Side-chain swaps in a minibinder against an Actinomycetota toxin

The target is a toxin from Actinomycetota, or possibly one domain of it. The binder is a helical protein of 68 residues.

Target sequence: MEYLFAKSARKHKIGRAHALFVIAKNAPVEFAALAGKSSRLYWIGQDSRGVELEIIGVQLESQILIIHVMPRNFRRIKRRRSNEKG

Starting binder: NNLDLMSPRTLKILEKALRSIRDMKRDGSISMSDVIIRIRDALREVKRYASEEEVKAFNQELSIVMNQ

The site is a stretch of target strands carrying Val29, Phe31, Tyr42, Ile44, Glu54 and Ile56, bordered by a loop from Ala32 to Leu34 and by Arg72 on a helix. The binder meets it with its second and third helices. All structures here are computed, and every binding effect is a prediction, not a measurement. Each variant is compared with the parent, the best design so far, which stays unless a variant beats it.

When Arg9Lys + Ile30Glu is introduced, the predicted complex is about as tight as before. Binder position 9, in the first helix, and position 30, in a loop, make no lasting target contact with either set of side chains.

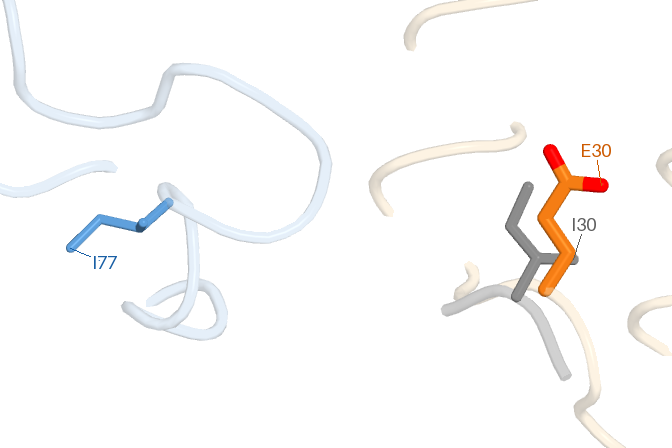
Ile30Glu near target Ile77, with the old side chain gray, the new one orange and the target's residues blue. In every panel, a dashed line is a polar contact in that particular model; the discussion ignores those that don't recur across predictions.

Ser29Ala + Ile39Met yields a binder predicted to grip less firmly than the parent. The binder's loop residue Ser29 is off the interface, while its second-helix Ile39 rests against target Phe31. The variant cannot be placed reliably, and neither swap can be singled out.

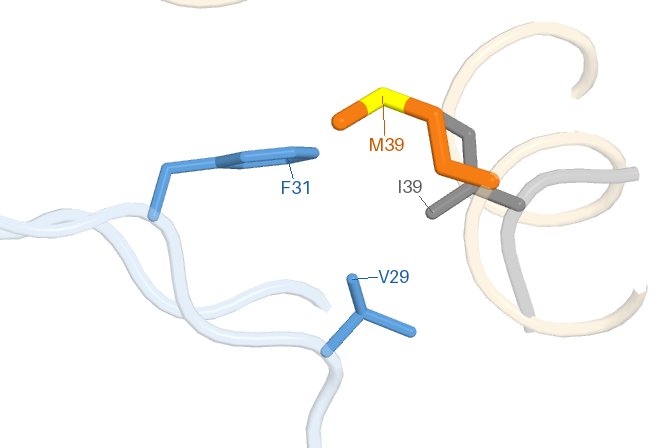
Ile39Met, laid onto the parent's pose, with target Val29 and Phe31.

Predicted binding under Met32Leu is preserved. In the binder's second helix, methionine only grazes target Tyr42, whereas leucine settles against the ring. The fuller contact brings no clear benefit, and the swap is not kept.

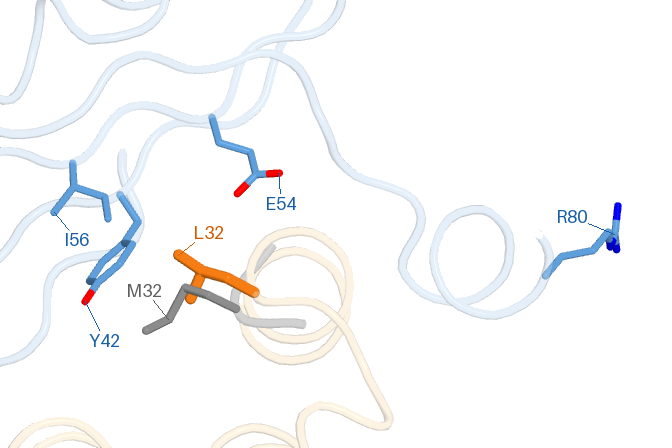
Met32Leu with target Tyr42, Glu54, Ile56 and Arg80.

Asp27Glu + Ile37Val is worth a look, because it hardly moves predicted binding. Binder loop position 27 stays off the interface. In the second helix, Ile37 leans on target Ile44 and Arg72, which the shorter valine just brushes, apparently at little cost.

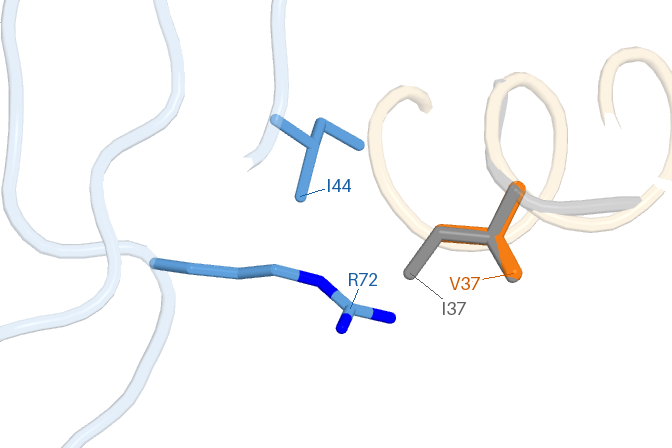
Ile37Val with target Ile44 and Arg72.

With Ser33Phe + Ile39Val in place, the binder is predicted to outbind the parent. Its second-helix Ser33 touches target Arg72, but in a shifted pose phenylalanine spreads across target Tyr42, Ile44, Glu54 and Ile56. Binder Val39 keeps the contact with target Phe31. Covering a largely nonpolar patch with a ring plausibly helps, though the swaps are not separated. Both go into the new parent.

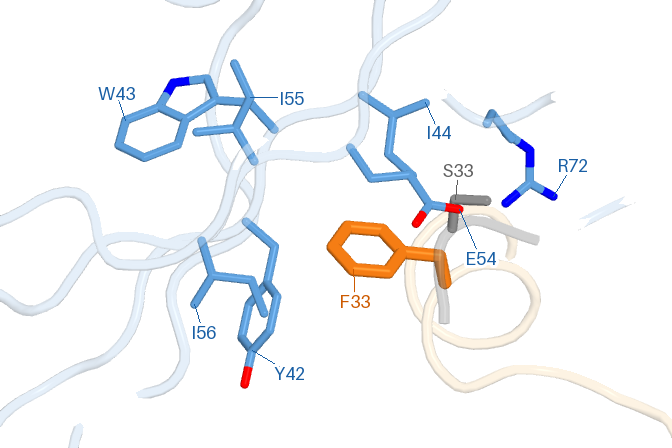
Ser33Phe with target Tyr42, Ile44, Glu54, Ile56 and Arg72.

The Phe33Lys + Met66Trp variant loses predicted affinity and has no dependable pose. It puts a charge where the binder's ring covers the nonpolar patch, and a bulky indole where its third-helix Met66 meets target Phe31. Either could be responsible.

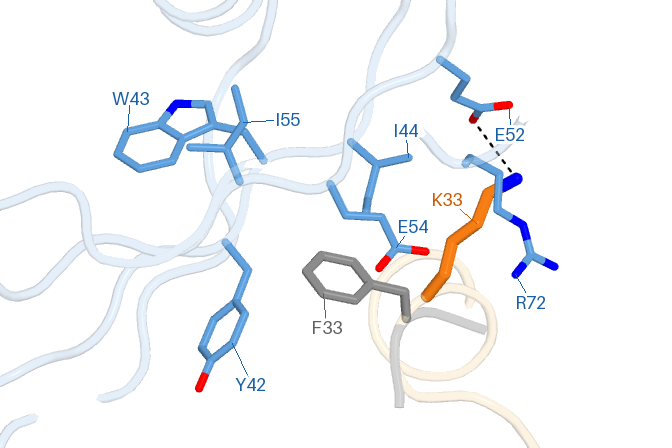
Phe33Lys with target Tyr42, Ile44, Glu54 and Arg72.

When Ile36Leu is introduced, the predicted complex is far weaker, and its arrangement becomes uncertain. Ile36, in the binder's second helix, nestles among target Val29, Phe31, Tyr42 and Ile44. Leucine is similarly large and greasy but branches farther from the backbone, so shape seems to matter here.

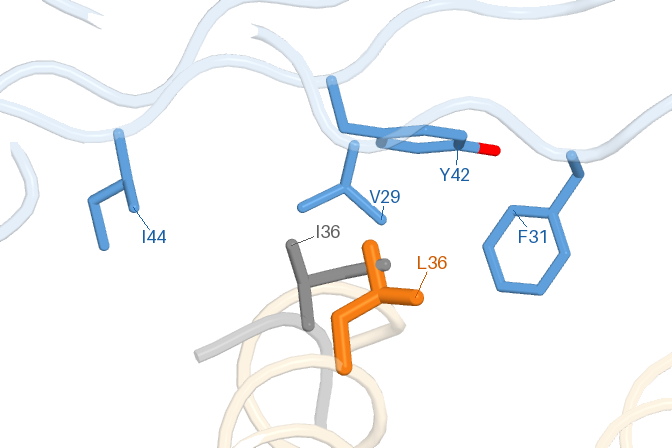
Ile36Leu with target Val29, Phe31, Tyr42 and Ile44.

Met32Leu + Asp41Gly yields a binder predicted to grip much more firmly, and it becomes the parent. Binder position 32 lies against target Tyr42 before and after, while second-helix position 41 has no lasting target contact. In the third helix, Leu62 now reaches target Phe31, and Ser63 gains packing against target Ala32 and a hydrogen bond to its backbone. Met32Leu alone was neutral in the starting design, so Gly41 may help the helices settle, but the parent has changed since and the credit stays open.

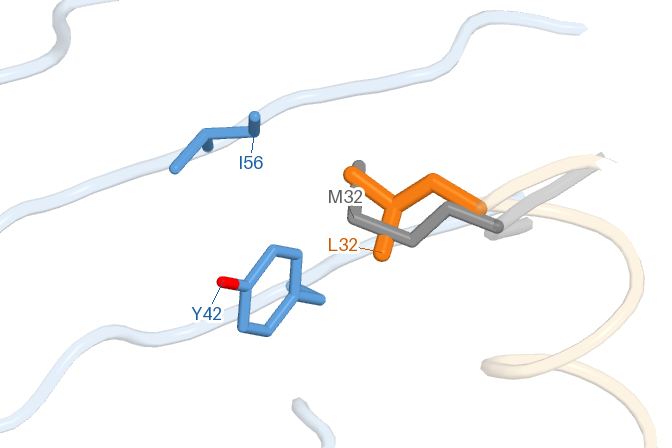
Met32Leu with target Tyr42 and Ile56.

Predicted binding under Phe33His is severely impaired, and no trustworthy pose emerges. Histidine keeps a ring at this binder position, but a smaller, more polar one, probably a poor replacement against target Tyr42, Ile44 and Ile56.

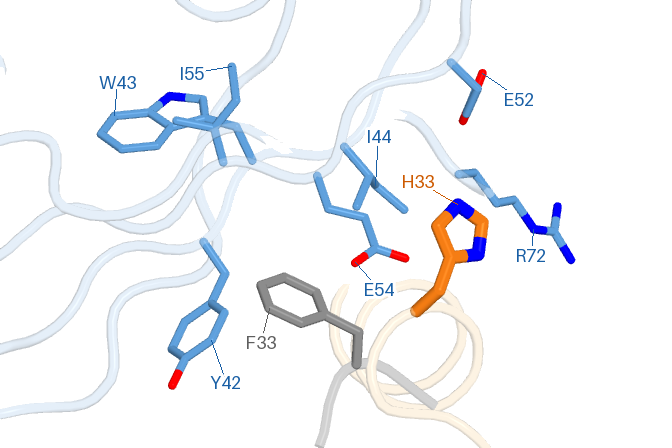
Phe33His with target Tyr42, Ile44, Glu54 and Arg72.

Ile37His + Met66Pro deserves a look, because it sharply impairs predicted binding. The parent's Ile37 contacts target Ile44 and its Met66 contacts target Phe31, but the variant's placement is unresolved. Histidine adds polarity at a greasy contact and proline tends to disrupt helices, so both are suspects.

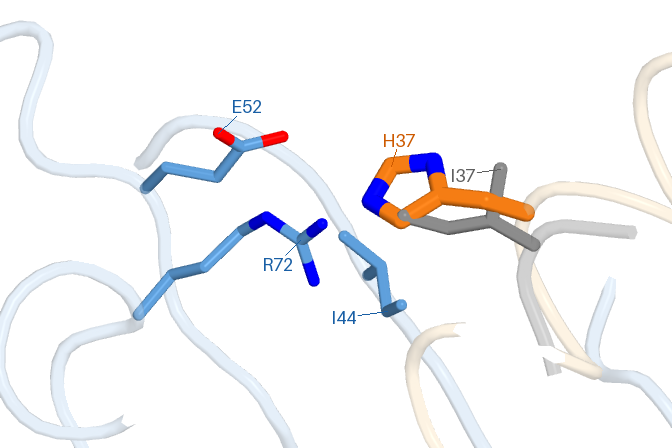
Ile37His with target Ile44, Glu52 and Arg72.

With Ile37Leu + Met66Leu in place, the binder is expected to fall far short of the parent. Its Leu37 still touches target Ile44 and its Leu66 still touches target Phe31. The contacts do not explain the loss.

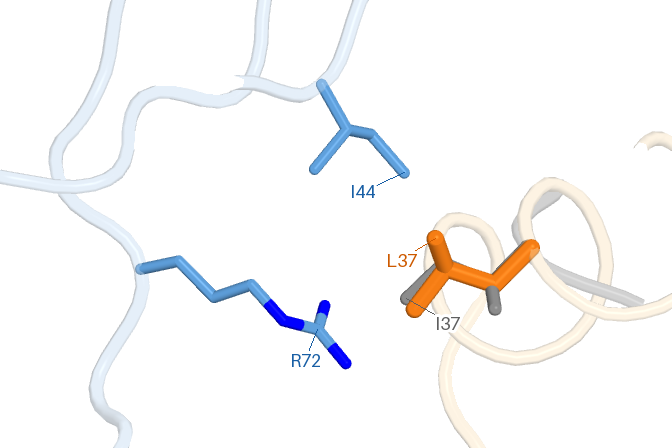
Ile37Leu with target Ile44 and Arg72.

The Leu32Ile + Arg40Lys variant loses much of its predicted affinity. Binder Ile32 stays on target Tyr42. Arg40, in the binder's second helix, lies against target Val29 and hydrogen-bonds to the backbone of target Ile44, while lysine keeps only the Val29 contact. Binder Phe33 picks up target Ile55 and His68, yet the design still suffers, perhaps from the missing bond, perhaps from Ile32.

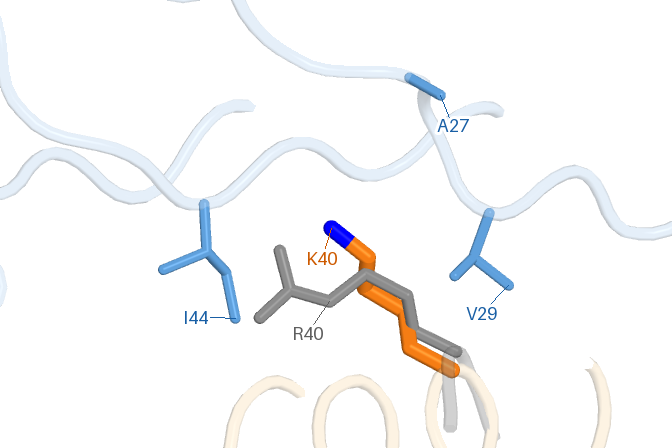
Arg40Lys with target Ala27, Val29 and Ile44.

When Leu18Lys is introduced, the predicted complex is tighter, and the swap is carried forward. Neither side chain at this position in the binder's first helix holds a target contact, so any benefit is presumably indirect, perhaps through the binder's own fold.

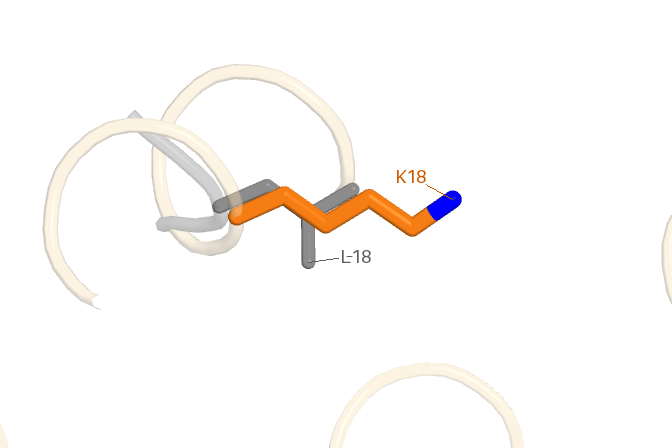
Leu18Lys, with no target residue close enough to be drawn.

Val39Met yields a binder predicted to grip far less firmly. Methionine still reaches target Phe31, so no lost contact accounts for it. Both variants with methionine here fare worse, suggesting that the position prefers a compact, branched side chain such as valine or isoleucine.

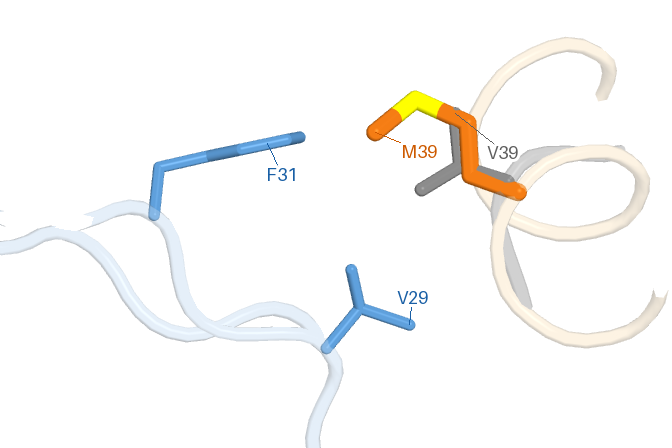
Val39Met with target Val29 and Phe31.

Predicted binding under Arg40Val + Ser63Lys is badly impaired, with no credible pose. Valine cannot make binder Arg40's side-chain hydrogen bond to the target backbone. Lysine may be too long to replace binder Ser63, which tucks against target Phe31 and Ala32 and bonds to the latter's backbone. Their separate effects are unknown.

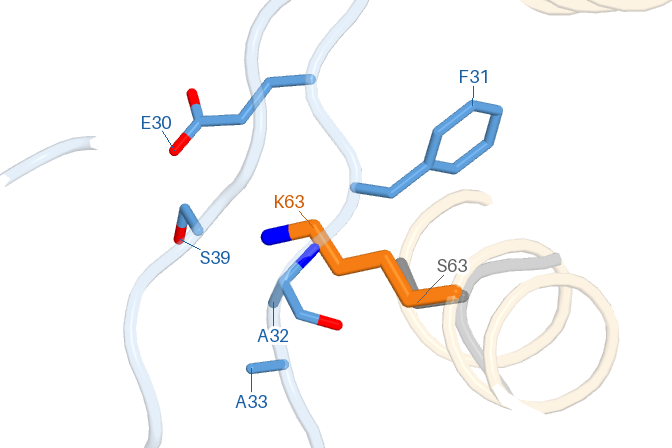
Ser63Lys, laid onto the parent's pose, with target Glu30, Phe31, Ala32 and Ala33.

Leu32Ile + Phe33Ser merits a look, because it greatly weakens predicted binding. Binder Ile32 keeps target Tyr42. Binder Ser33 hydrogen-bonds to target Glu54 and, along with binder Ile37, touches target Arg72. These contacts seem a poor trade for the ring's broad coverage, though Ile32 may share the blame.

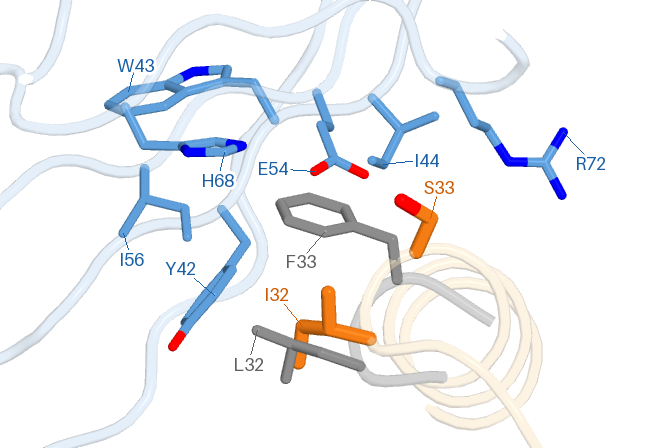
Phe33Ser and Leu32Ile with target Tyr42, Ile44, Glu54, Ile56 and Arg72.

With Ile36Thr in place, the binder is predicted to underperform the parent by a wide margin. Threonine keeps target Val29, Tyr42 and Ile44 but loses Phe31. Binder Phe33 also leaves target Tyr42 and Ile56 and picks up Arg72. Threonine branches like isoleucine but is smaller and polar, so with leucine also failing, the position appears to need shape and nonpolar bulk together.

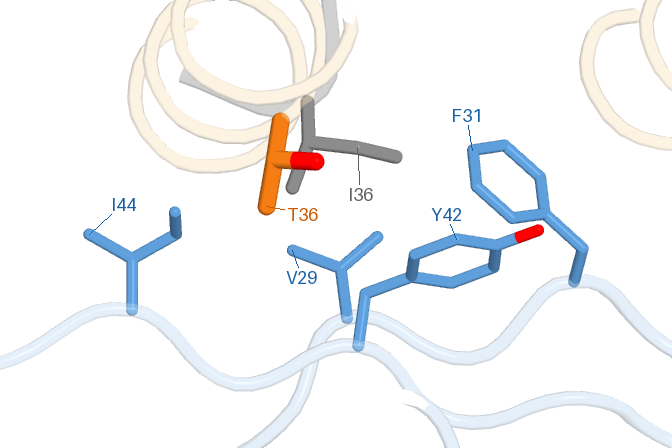
Ile36Thr with target Val29, Phe31, Tyr42 and Ile44.

The Phe33Ser + Ser63Thr variant loses a great deal of predicted affinity. Binder Ser33 again trades the nonpolar patch for target Glu54 and Arg72. Binder Thr63 touches target Phe31 and Leu34 but lacks serine's hydrogen bond to the Ala32 backbone. Either loss could matter.

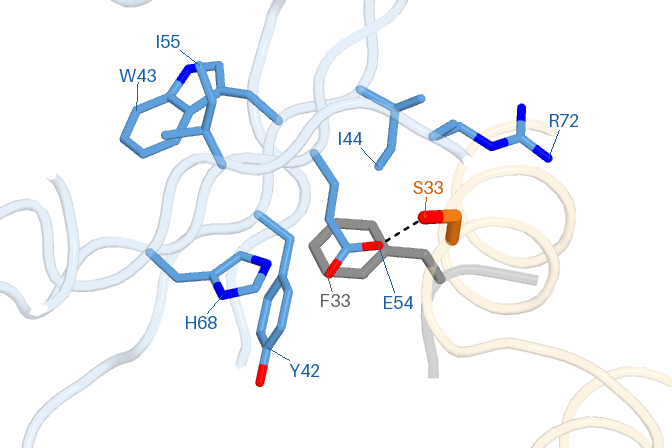
Phe33Ser with target Tyr42, Ile44, Glu54, His68 and Arg72.

The best design overall carries Leu18Lys + Met32Leu + Ser33Phe + Ile39Val + Asp41Gly. It is predicted to bind far better than the start, with a confidently modeled interface.

Final binder: NNLDLMSPRTLKILEKAKRSIRDMKRDGSISLFDVIIRVRGALREVKRYASEEEVKAFNQELSIVMNQ

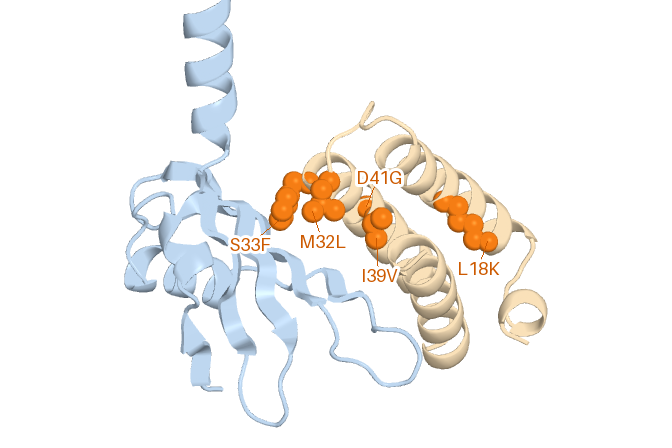
The final complex, with the target pale blue, the binder pale orange and side chains that differ from the start as orange spheres.

Against this target, the predictions favor a closely fitted nonpolar core on the binder's second helix. That means phenylalanine at 33 over target Tyr42, Ile44 and Ile56, isoleucine at 36 among target Val29, Phe31, Tyr42 and Ile44, and a compact valine at 39 against target Phe31. Binder Leu32, Ile37 and Met66 extend the greasy surface. Lys18 and Gly41 belong to the favored design despite making no lasting target contact.

Around that core, the favored design has polar anchors. Binder Arg40 and Ser63 bond to the target backbone at Ile44 and Ala32. Binder Asn59 and Asn67 bond to it at Glu30 and Ala32, and binder Asp34 forms a salt bridge with target Arg72, though these three are never varied.

The predictions disfavor small or polar residues at binder position 33, leucine or threonine at 36, and methionine at 39. Replacing Arg40, Ser63 or Met66 also looks risky, although that evidence comes only from paired swaps.